A binder for this site on a YCII-related domain-containing protein from Pseudomonadota has to cover a mostly polar, largely helical surface. A valine, a methionine and a proline lie among charged groups, amides and hydroxyls, which need new partners wherever they lose contact with water.

Target sequence: MPVWADYKKQAEERGSLACEMFAVISTPVEPPEKLREVLPDHLKYQSELEKEGKLVMAGPLSDLSGTQMEGVGLIIYRASTLEQATQMANMDPMHSSGTRSYTIQRWLVNEGSFQIDIKFAAQRVSI

Starting nanobody, numbered sequentially along its chain: DVQLQASGGGSVQAGGSLRLSCVASQNTDSFPAIGWYRQVPGSQRERVALIFNGRPLYAGSVEGRFTISRDNAKNSIYLQMNNLKPEDSAVYYCRATNDYQYWGQGTQVTVSS

All structures and binding effects here are computed, and none has been measured.

In the starting complex, the binder's CDR2 loop lies against target Glu37, Val38 and Asp41, CDR1 meets target Ser96, and CDR3 follows the target helix bearing Gln87, Asn90 and Met91. From the framework, binder Arg47 and Glu63 form salt bridges with target Glu30 and Lys34, respectively. Every mutation is in the binder, and each mutant is built on and compared with the reference, the best design so far.

The first mutation is Asp99→Glu in CDR3, where the aspartate rests against target Gln87 and Met91 and its backbone hydrogen-bonds to Asn90. The predicted outcome is a gain of affinity, and this mutant becomes the reference. Glutamate keeps the same charge and partners, so the contacts do not explain why an extra methylene helps.

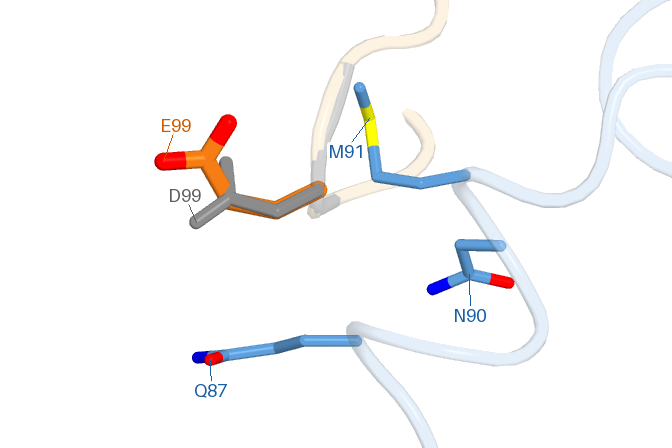
Asp99→Glu, with the old side chain gray, the new one orange, and target Gln87, Asn90 and Met91 blue. Throughout, dashed lines are the polar contacts of just the one model drawn; the description keeps to bonds found in a majority of the models.

Phe52→His, Leu57→Gly and Glu99→Arg come together. Phe52 covers target Val38, Asp41, Pro93 and Ser97, Leu57 meets target Glu37, and Glu99 holds the contacts just described. The complex is predicted to form far less readily, and no reliable pose emerges. Lost nonpolar bulk in CDR2 or the charge reversal could be responsible.

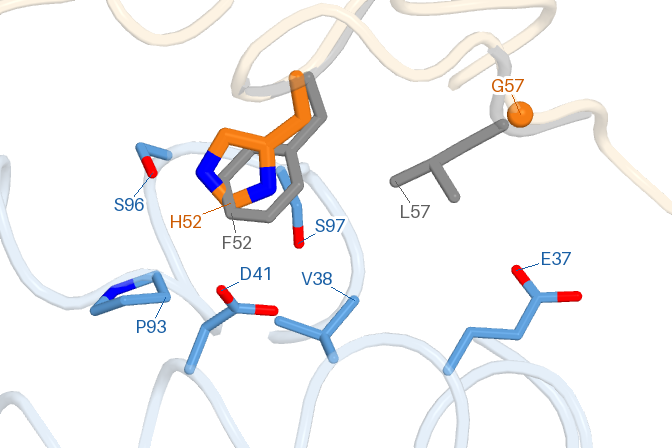
Phe52→His and Leu57→Gly, laid onto the reference pose near target Glu37, Val38, Asp41 and Pro93.

Pro32→Arg, Phe52→Leu and Thr97→Val alter all three loops. Pro32 touches target Met91, Phe52 the target's Val38 and Pro93 patch, and Thr97 target Ser96. This binder is predicted to stick better and becomes the reference. Arg32 hydrogen-bonds to the target's Met91 backbone and lies along Met91, Pro93 and Ser96. Leu52 keeps the ring's partners and Val97 adds target Asn90, while binder Arg95 loses its bond to the backbone of target His95. Arginine's reach plausibly helps, but this mutant cannot apportion credit.

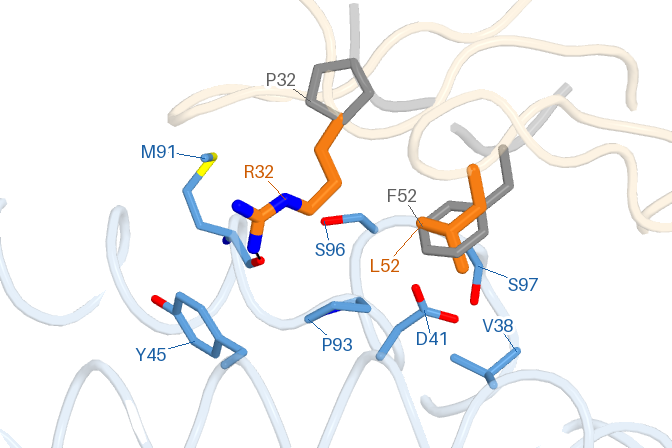
Phe52→Leu and Pro32→Arg among target Val38, Asp41, Met91, Pro93 and Ser96.

Arg32→Pro and Val97→Thr reverse two of those changes, at target Met91 and Ser96, while Glu99→Tyr replaces the acid beside target Gln87. The model rates this a far poorer binder. Pro32 cannot donate the bond to target Met91, and binder Thr97 and Gln101 lose their packing and hydrogen bond, respectively, with target Asn90. Tyr99 keeps glutamate's contacts, which casts suspicion on the reversions.

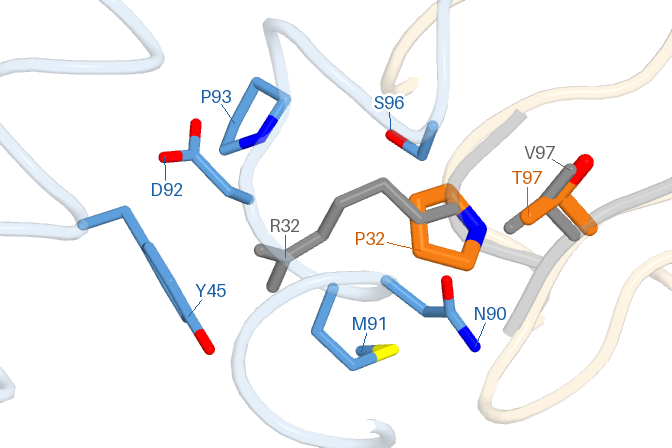
Arg32→Pro and Val97→Thr beside target Asn90, Met91, Pro93 and Ser96.

Arg55→Thr is paired with Asn98→Ile. Arg55 makes a salt bridge to target Asp41 and a hydrogen bond to the Glu37 backbone, whereas Asn98 only grazes target Asn90 and Met91. The modelled interaction loses much of its strength and has no dependable geometry. Threonine is short and neutral, so losing arginine's bonds is a reasonable explanation, though isoleucine may contribute.

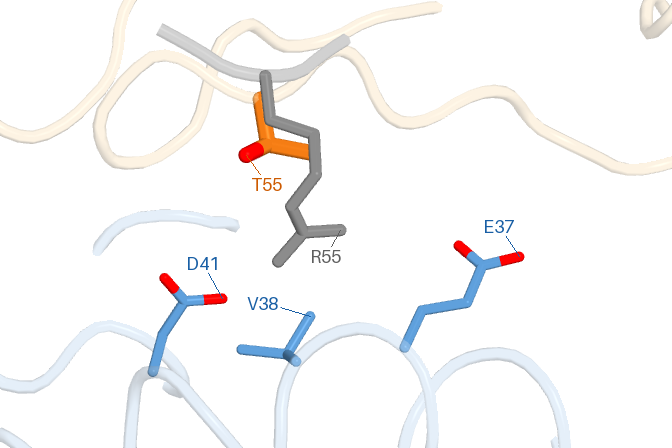
Arg55→Thr, laid onto the reference pose beside target Glu37, Val38 and Asp41.

Val97→Thr and Glu99→Tyr now appear by themselves, replacing residues that together touch target Gln87, Asn90, Met91 and Ser96. Predicted binding is about flat, and the reference stays. Thr97 gives up target Asn90, and Tyr99 preserves the existing contacts. Only Arg32→Pro separates this mutant from the earlier one carrying both mutations, so that large loss traces to position 32.

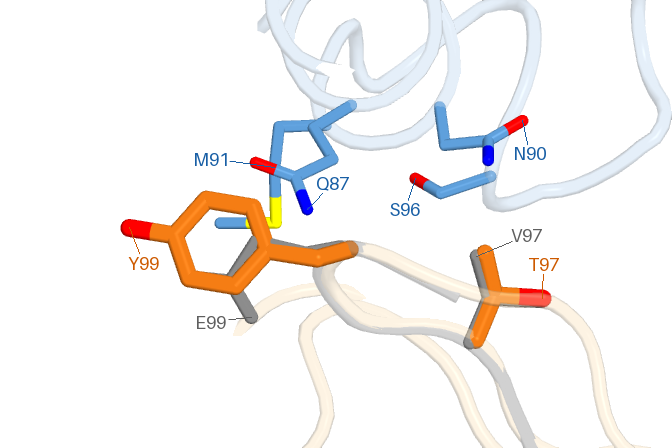
Glu99→Tyr and Val97→Thr against target Gln87, Asn90, Met91 and Ser96.

The next mutant combines Arg32→Gln, Leu57→Ile and Arg95→Ile. The arginines bond to the target backbone at Met91 and Ser96, respectively, and Leu57 skims target Glu37, Val38 and Ser97. A large loss of affinity is predicted. Gln32 hydrogen-bonds to target Met91 and Ser96 but misses Pro93, Ile57 stays marginal, and Ile95 finds no lasting partner. Binder Val97 and Gln101 also lose contacts with target Asn90. The cost may come from thinner packing or the removal of positive charge.

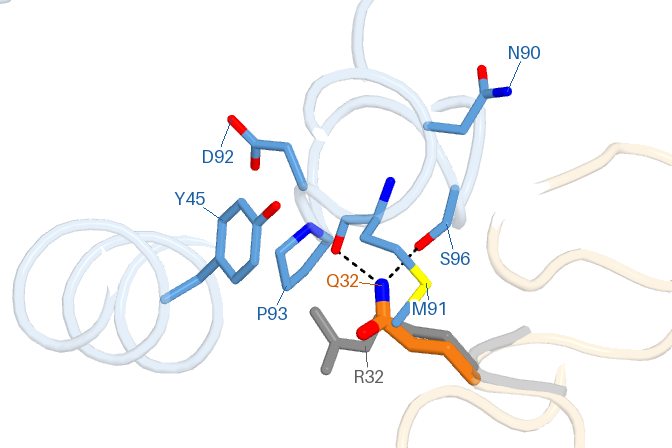
Arg32→Gln near target Met91, Pro93 and Ser96.

Arg32→Tyr, Ala59→Tyr and Asn98→Ser replace the arginine on target Met91 and two peripheral residues, one near target Lys34 and the other near Asn90 and Met91. In the model, the complex forms far less readily, and its arrangement is uncertain. A rigid ring may be unable to reproduce arginine's bond, although the other mutations could also matter.

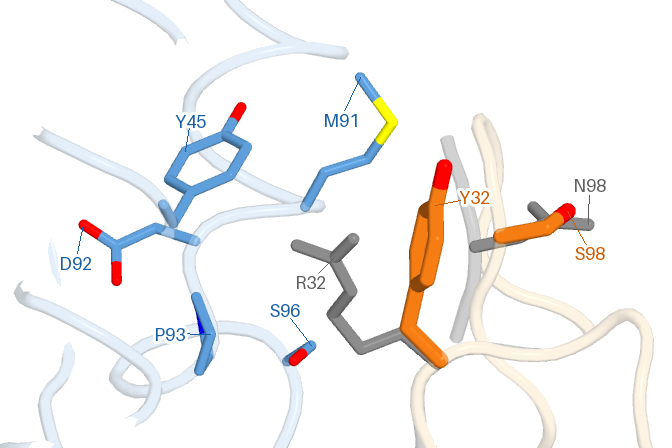
Arg32→Tyr and Asn98→Ser with target Tyr45, Met91, Pro93 and Ser96.

Ala33→Met, Leu52→Pro and Glu99→Thr change residues seated on the target's Ser96, its Val38 and Pro93 patch, and its Gln87 and Met91, respectively. This binder is expected to stick far worse, and it cannot be placed with confidence. Proline could distort CDR2, and methionine could crowd the space that alanine fills.

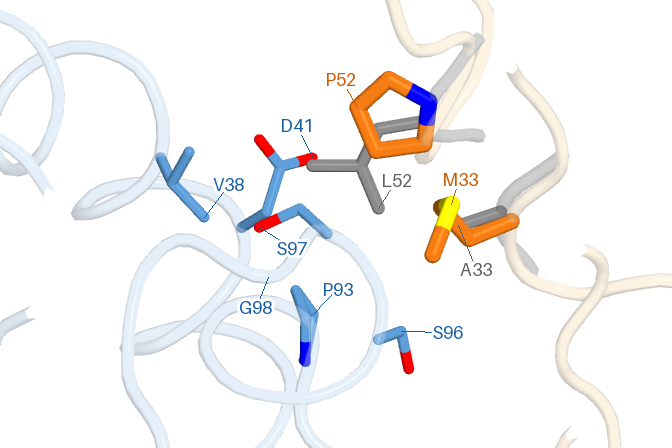
Leu52→Pro and Ala33→Met, laid onto the reference pose by target Val38, Asp41, Pro93 and Ser96.

Ala33→Tyr and Leu52→Ile revisit the methyl group on target Ser96 and the leucine across target Val38 and Pro93. By prediction, this is a far poorer binder, with no trustworthy contacts to inspect. Tyrosine may be too large, and isoleucine's branch next to the backbone may fit badly.

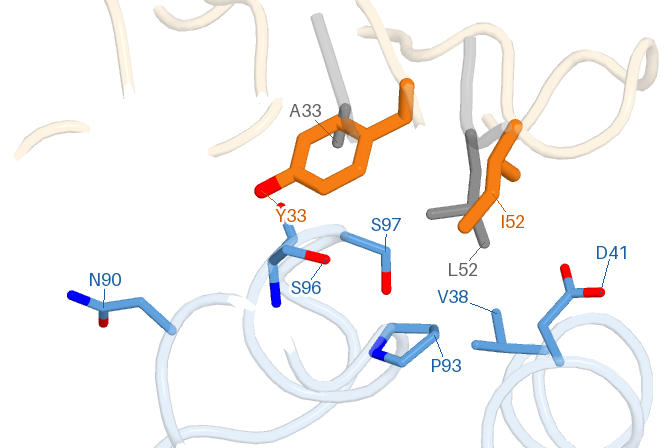
Leu52→Ile and Ala33→Tyr near target Val38, Pro93, Ser96 and Ser97.

Leu52→Val alone shortens the side chain that spans target Val38, Asp41, Pro93 and Ser97. The computed interaction weakens greatly, leaving no well-defined pose. Since phenylalanine and leucine both cover this patch, it probably needs reach and a suitable shape as well as hydrophobicity.

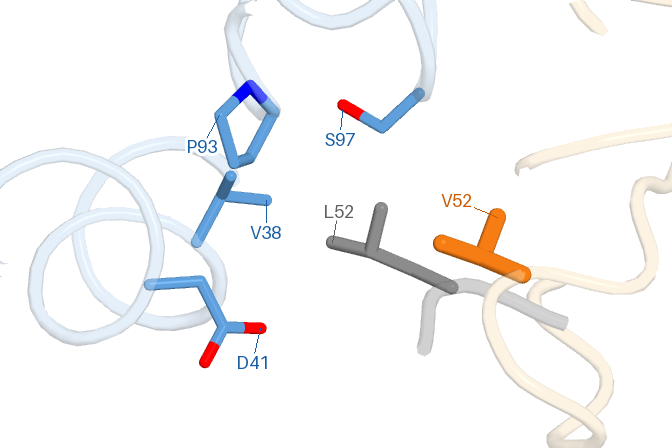
Leu52→Val facing target Val38, Asp41, Pro93 and Ser97.

Ala33→Ser adds a hydroxyl to the side chain resting on target Ser96. Predicted binding is roughly level, so alanine stays. Serine keeps the packing and adds a hydrogen bond to that residue's backbone, which may only repay the cost of taking the hydroxyl out of water.

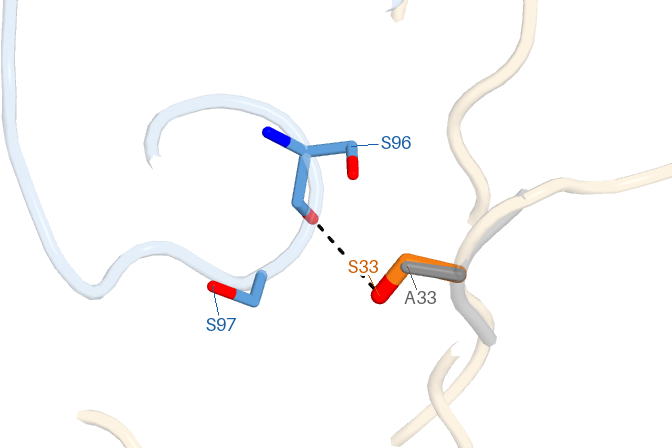
Ala33→Ser beside target Ser96 and Ser97.

Arg55→Lys, Tyr58→Asn and Tyr100→Pro affect widely spaced polar contacts. Arg55 holds target Glu37 and Asp41, the Tyr58 backbone bonds to target Lys34, and Tyr100 bonds to target Glu83 and Gln87. The prediction is a large loss of affinity, without a credible pose. Lysine keeps the charge but lacks arginine's forked hydrogen-bonding group, and proline constrains CDR3, so several causes are possible.

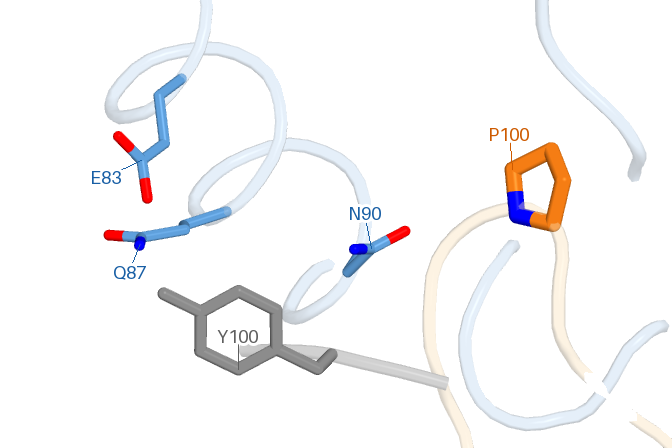
Tyr100→Pro, laid onto the reference pose by target Glu83, Gln87 and Asn90.

Asn98→Leu swaps an amide at the fringe of target Asn90 and Met91 for a hydrocarbon of similar size. The complex is predicted to form less readily. Leu98 settles against target Met91, and binder Arg95 regains its bond to the backbone of target His95. These added contacts do not explain the loss, though an exposed loop position may simply prefer a polar residue.

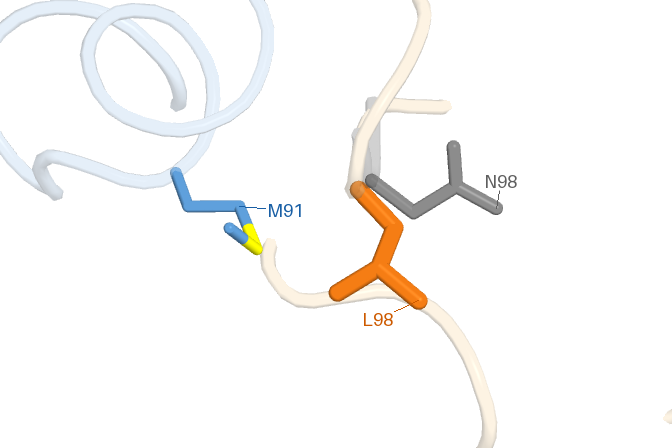
Asn98→Leu next to target Met91.

Tyr58→Pro changes a CDR2 residue that hydrogen-bonds to target Lys34 through its backbone. The binder is predicted to stick worse than the reference. Pro58 only brushes target Lys34 and Glu37, its hydrogen bond is gone, and binder Arg55 lets go of the target's Glu37 backbone. Proline probably reshapes this stretch enough to disturb both bonds.

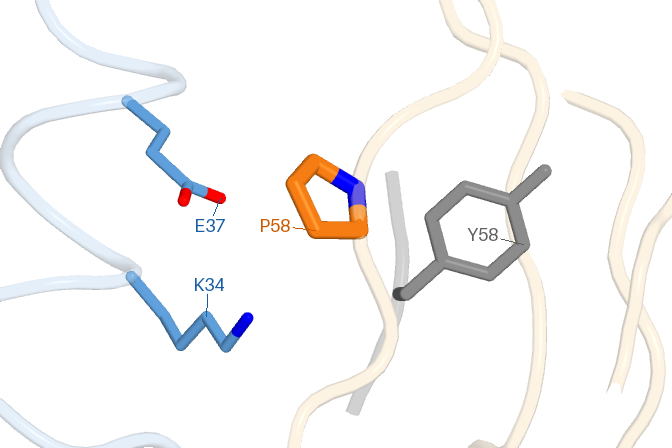
Tyr58→Pro near target Lys34 and Glu37.

Leu50→Ala and Arg95→Lys replace a leucine lying on target Ser97 and an arginine bonded to the backbone of target Ser96. The model rates this a better binder, and it becomes the reference. Ala50 hardly reaches target Ser97 and Lys95 has no persistent target contact, but binder Arg47 recovers its salt bridge with target Glu30, and binder Leu57 closes onto target Val38. Less bulk may let the surrounding surface seat better, though neither mutation is tested alone.

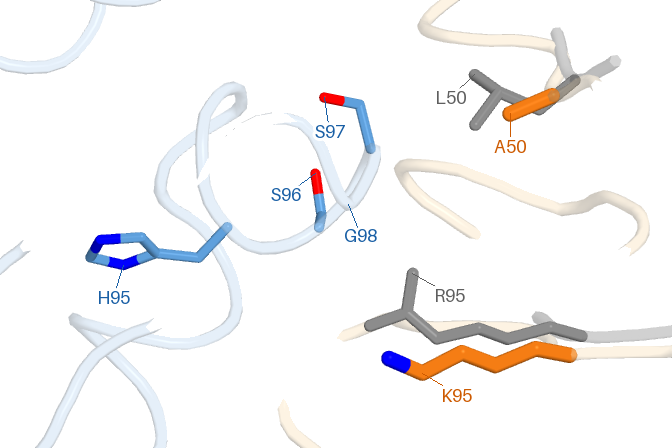
Arg95→Lys and Leu50→Ala opposite target His95, Ser96, Ser97 and Gly98.

Leu57→Arg puts a positive charge where leucine now meets target Val38. The modelled interaction loses a great deal of strength. Arg57 forms salt bridges with target Glu37 and Asp41, bonds to the Glu37 backbone and still touches Val38. However, binder Arg47 loses its packing on target Glu30 and its bond to target Thr99, and binder Leu52 leaves target Asp41. The new pairings may pull the wider interface out of register.

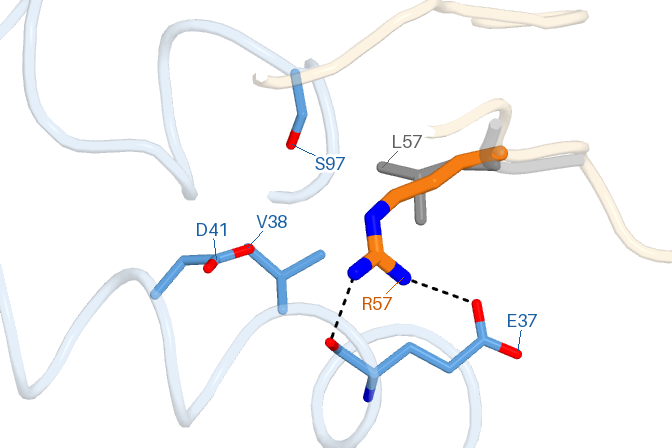
Leu57→Arg among target Glu37, Val38, Asp41 and Ser97.

Ala50→Thr, Glu99→Gln and Tyr100→Met replace the alanine near target Ser97, the glutamate on target Gln87 and Met91, and the tyrosine bonded to target Glu83 and Gln87. Computed binding is about flat, and the reference stays. Thr50 rests on target Ser97 and Gln99 keeps glutamate's contacts, while Met100 loses the hydrogen bonds and binder Leu57 lifts off target Val38. Either the lost contacts are worth little or the changes offset one another.

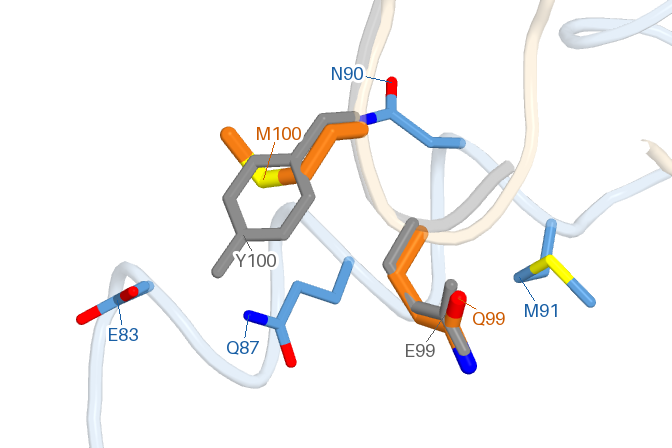
Glu99→Gln and Tyr100→Met beside target Glu83, Gln87, Asn90 and Met91.

The best design overall carries Pro32→Arg, Leu50→Ala, Phe52→Leu, Arg95→Lys, Thr97→Val and Asp99→Glu. It is predicted to bind far better than the start, with a confidently modelled interface.

Final sequence: DVQLQASGGGSVQAGGSLRLSCVASQNTDSFRAIGWYRQVPGSQRERVAAILNGRPLYAGSVEGRFTISRDNAKNSIYLQMNNLKPEDSAVYYCKAVNEYQYWGQGTQVTVSS

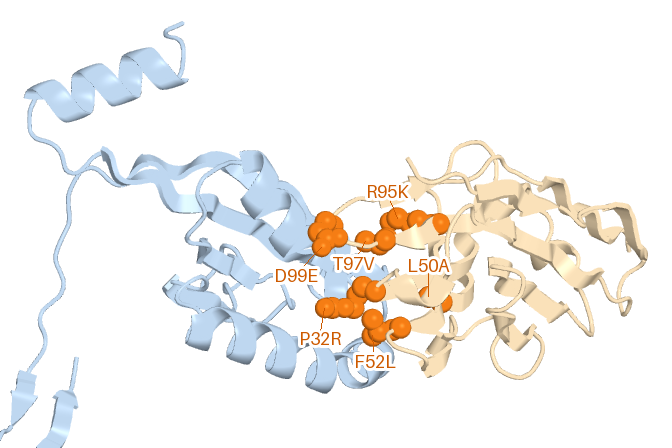
The final complex, with the target pale blue, the binder pale orange, and side chains that differ from the start as orange spheres.

The predictions favor a binder built around Arg32, which reaches the target's Met91 backbone, and Leu52, which spans the target's Val38 and Pro93 patch. Proline at 32 and valine at 52 each carry a large predicted cost. Around this core, the favored design pairs binder Arg47, Arg55 and Glu63 with target Glu30, Asp41 and Lys34, although none of these binder residues is mutated alone. It also keeps the binder's backbone at 58 bonded to target Lys34.

Elsewhere on the binder, the models favor a small residue at 33, leucine at 57, asparagine over leucine at 98, and Ala50 together with Lys95. Glutamate is preferred to aspartate at 99, yet tyrosine and glutamine there are tolerated in combination, as are threonine at 97 and methionine at 100. The predictions argue against proline at 58, arginine at 57 and, less certainly, bulk at 33. Extra hydrogen bonds and salt bridges do not reliably raise predicted affinity here, so each is best judged by what happens to the rest of the interface.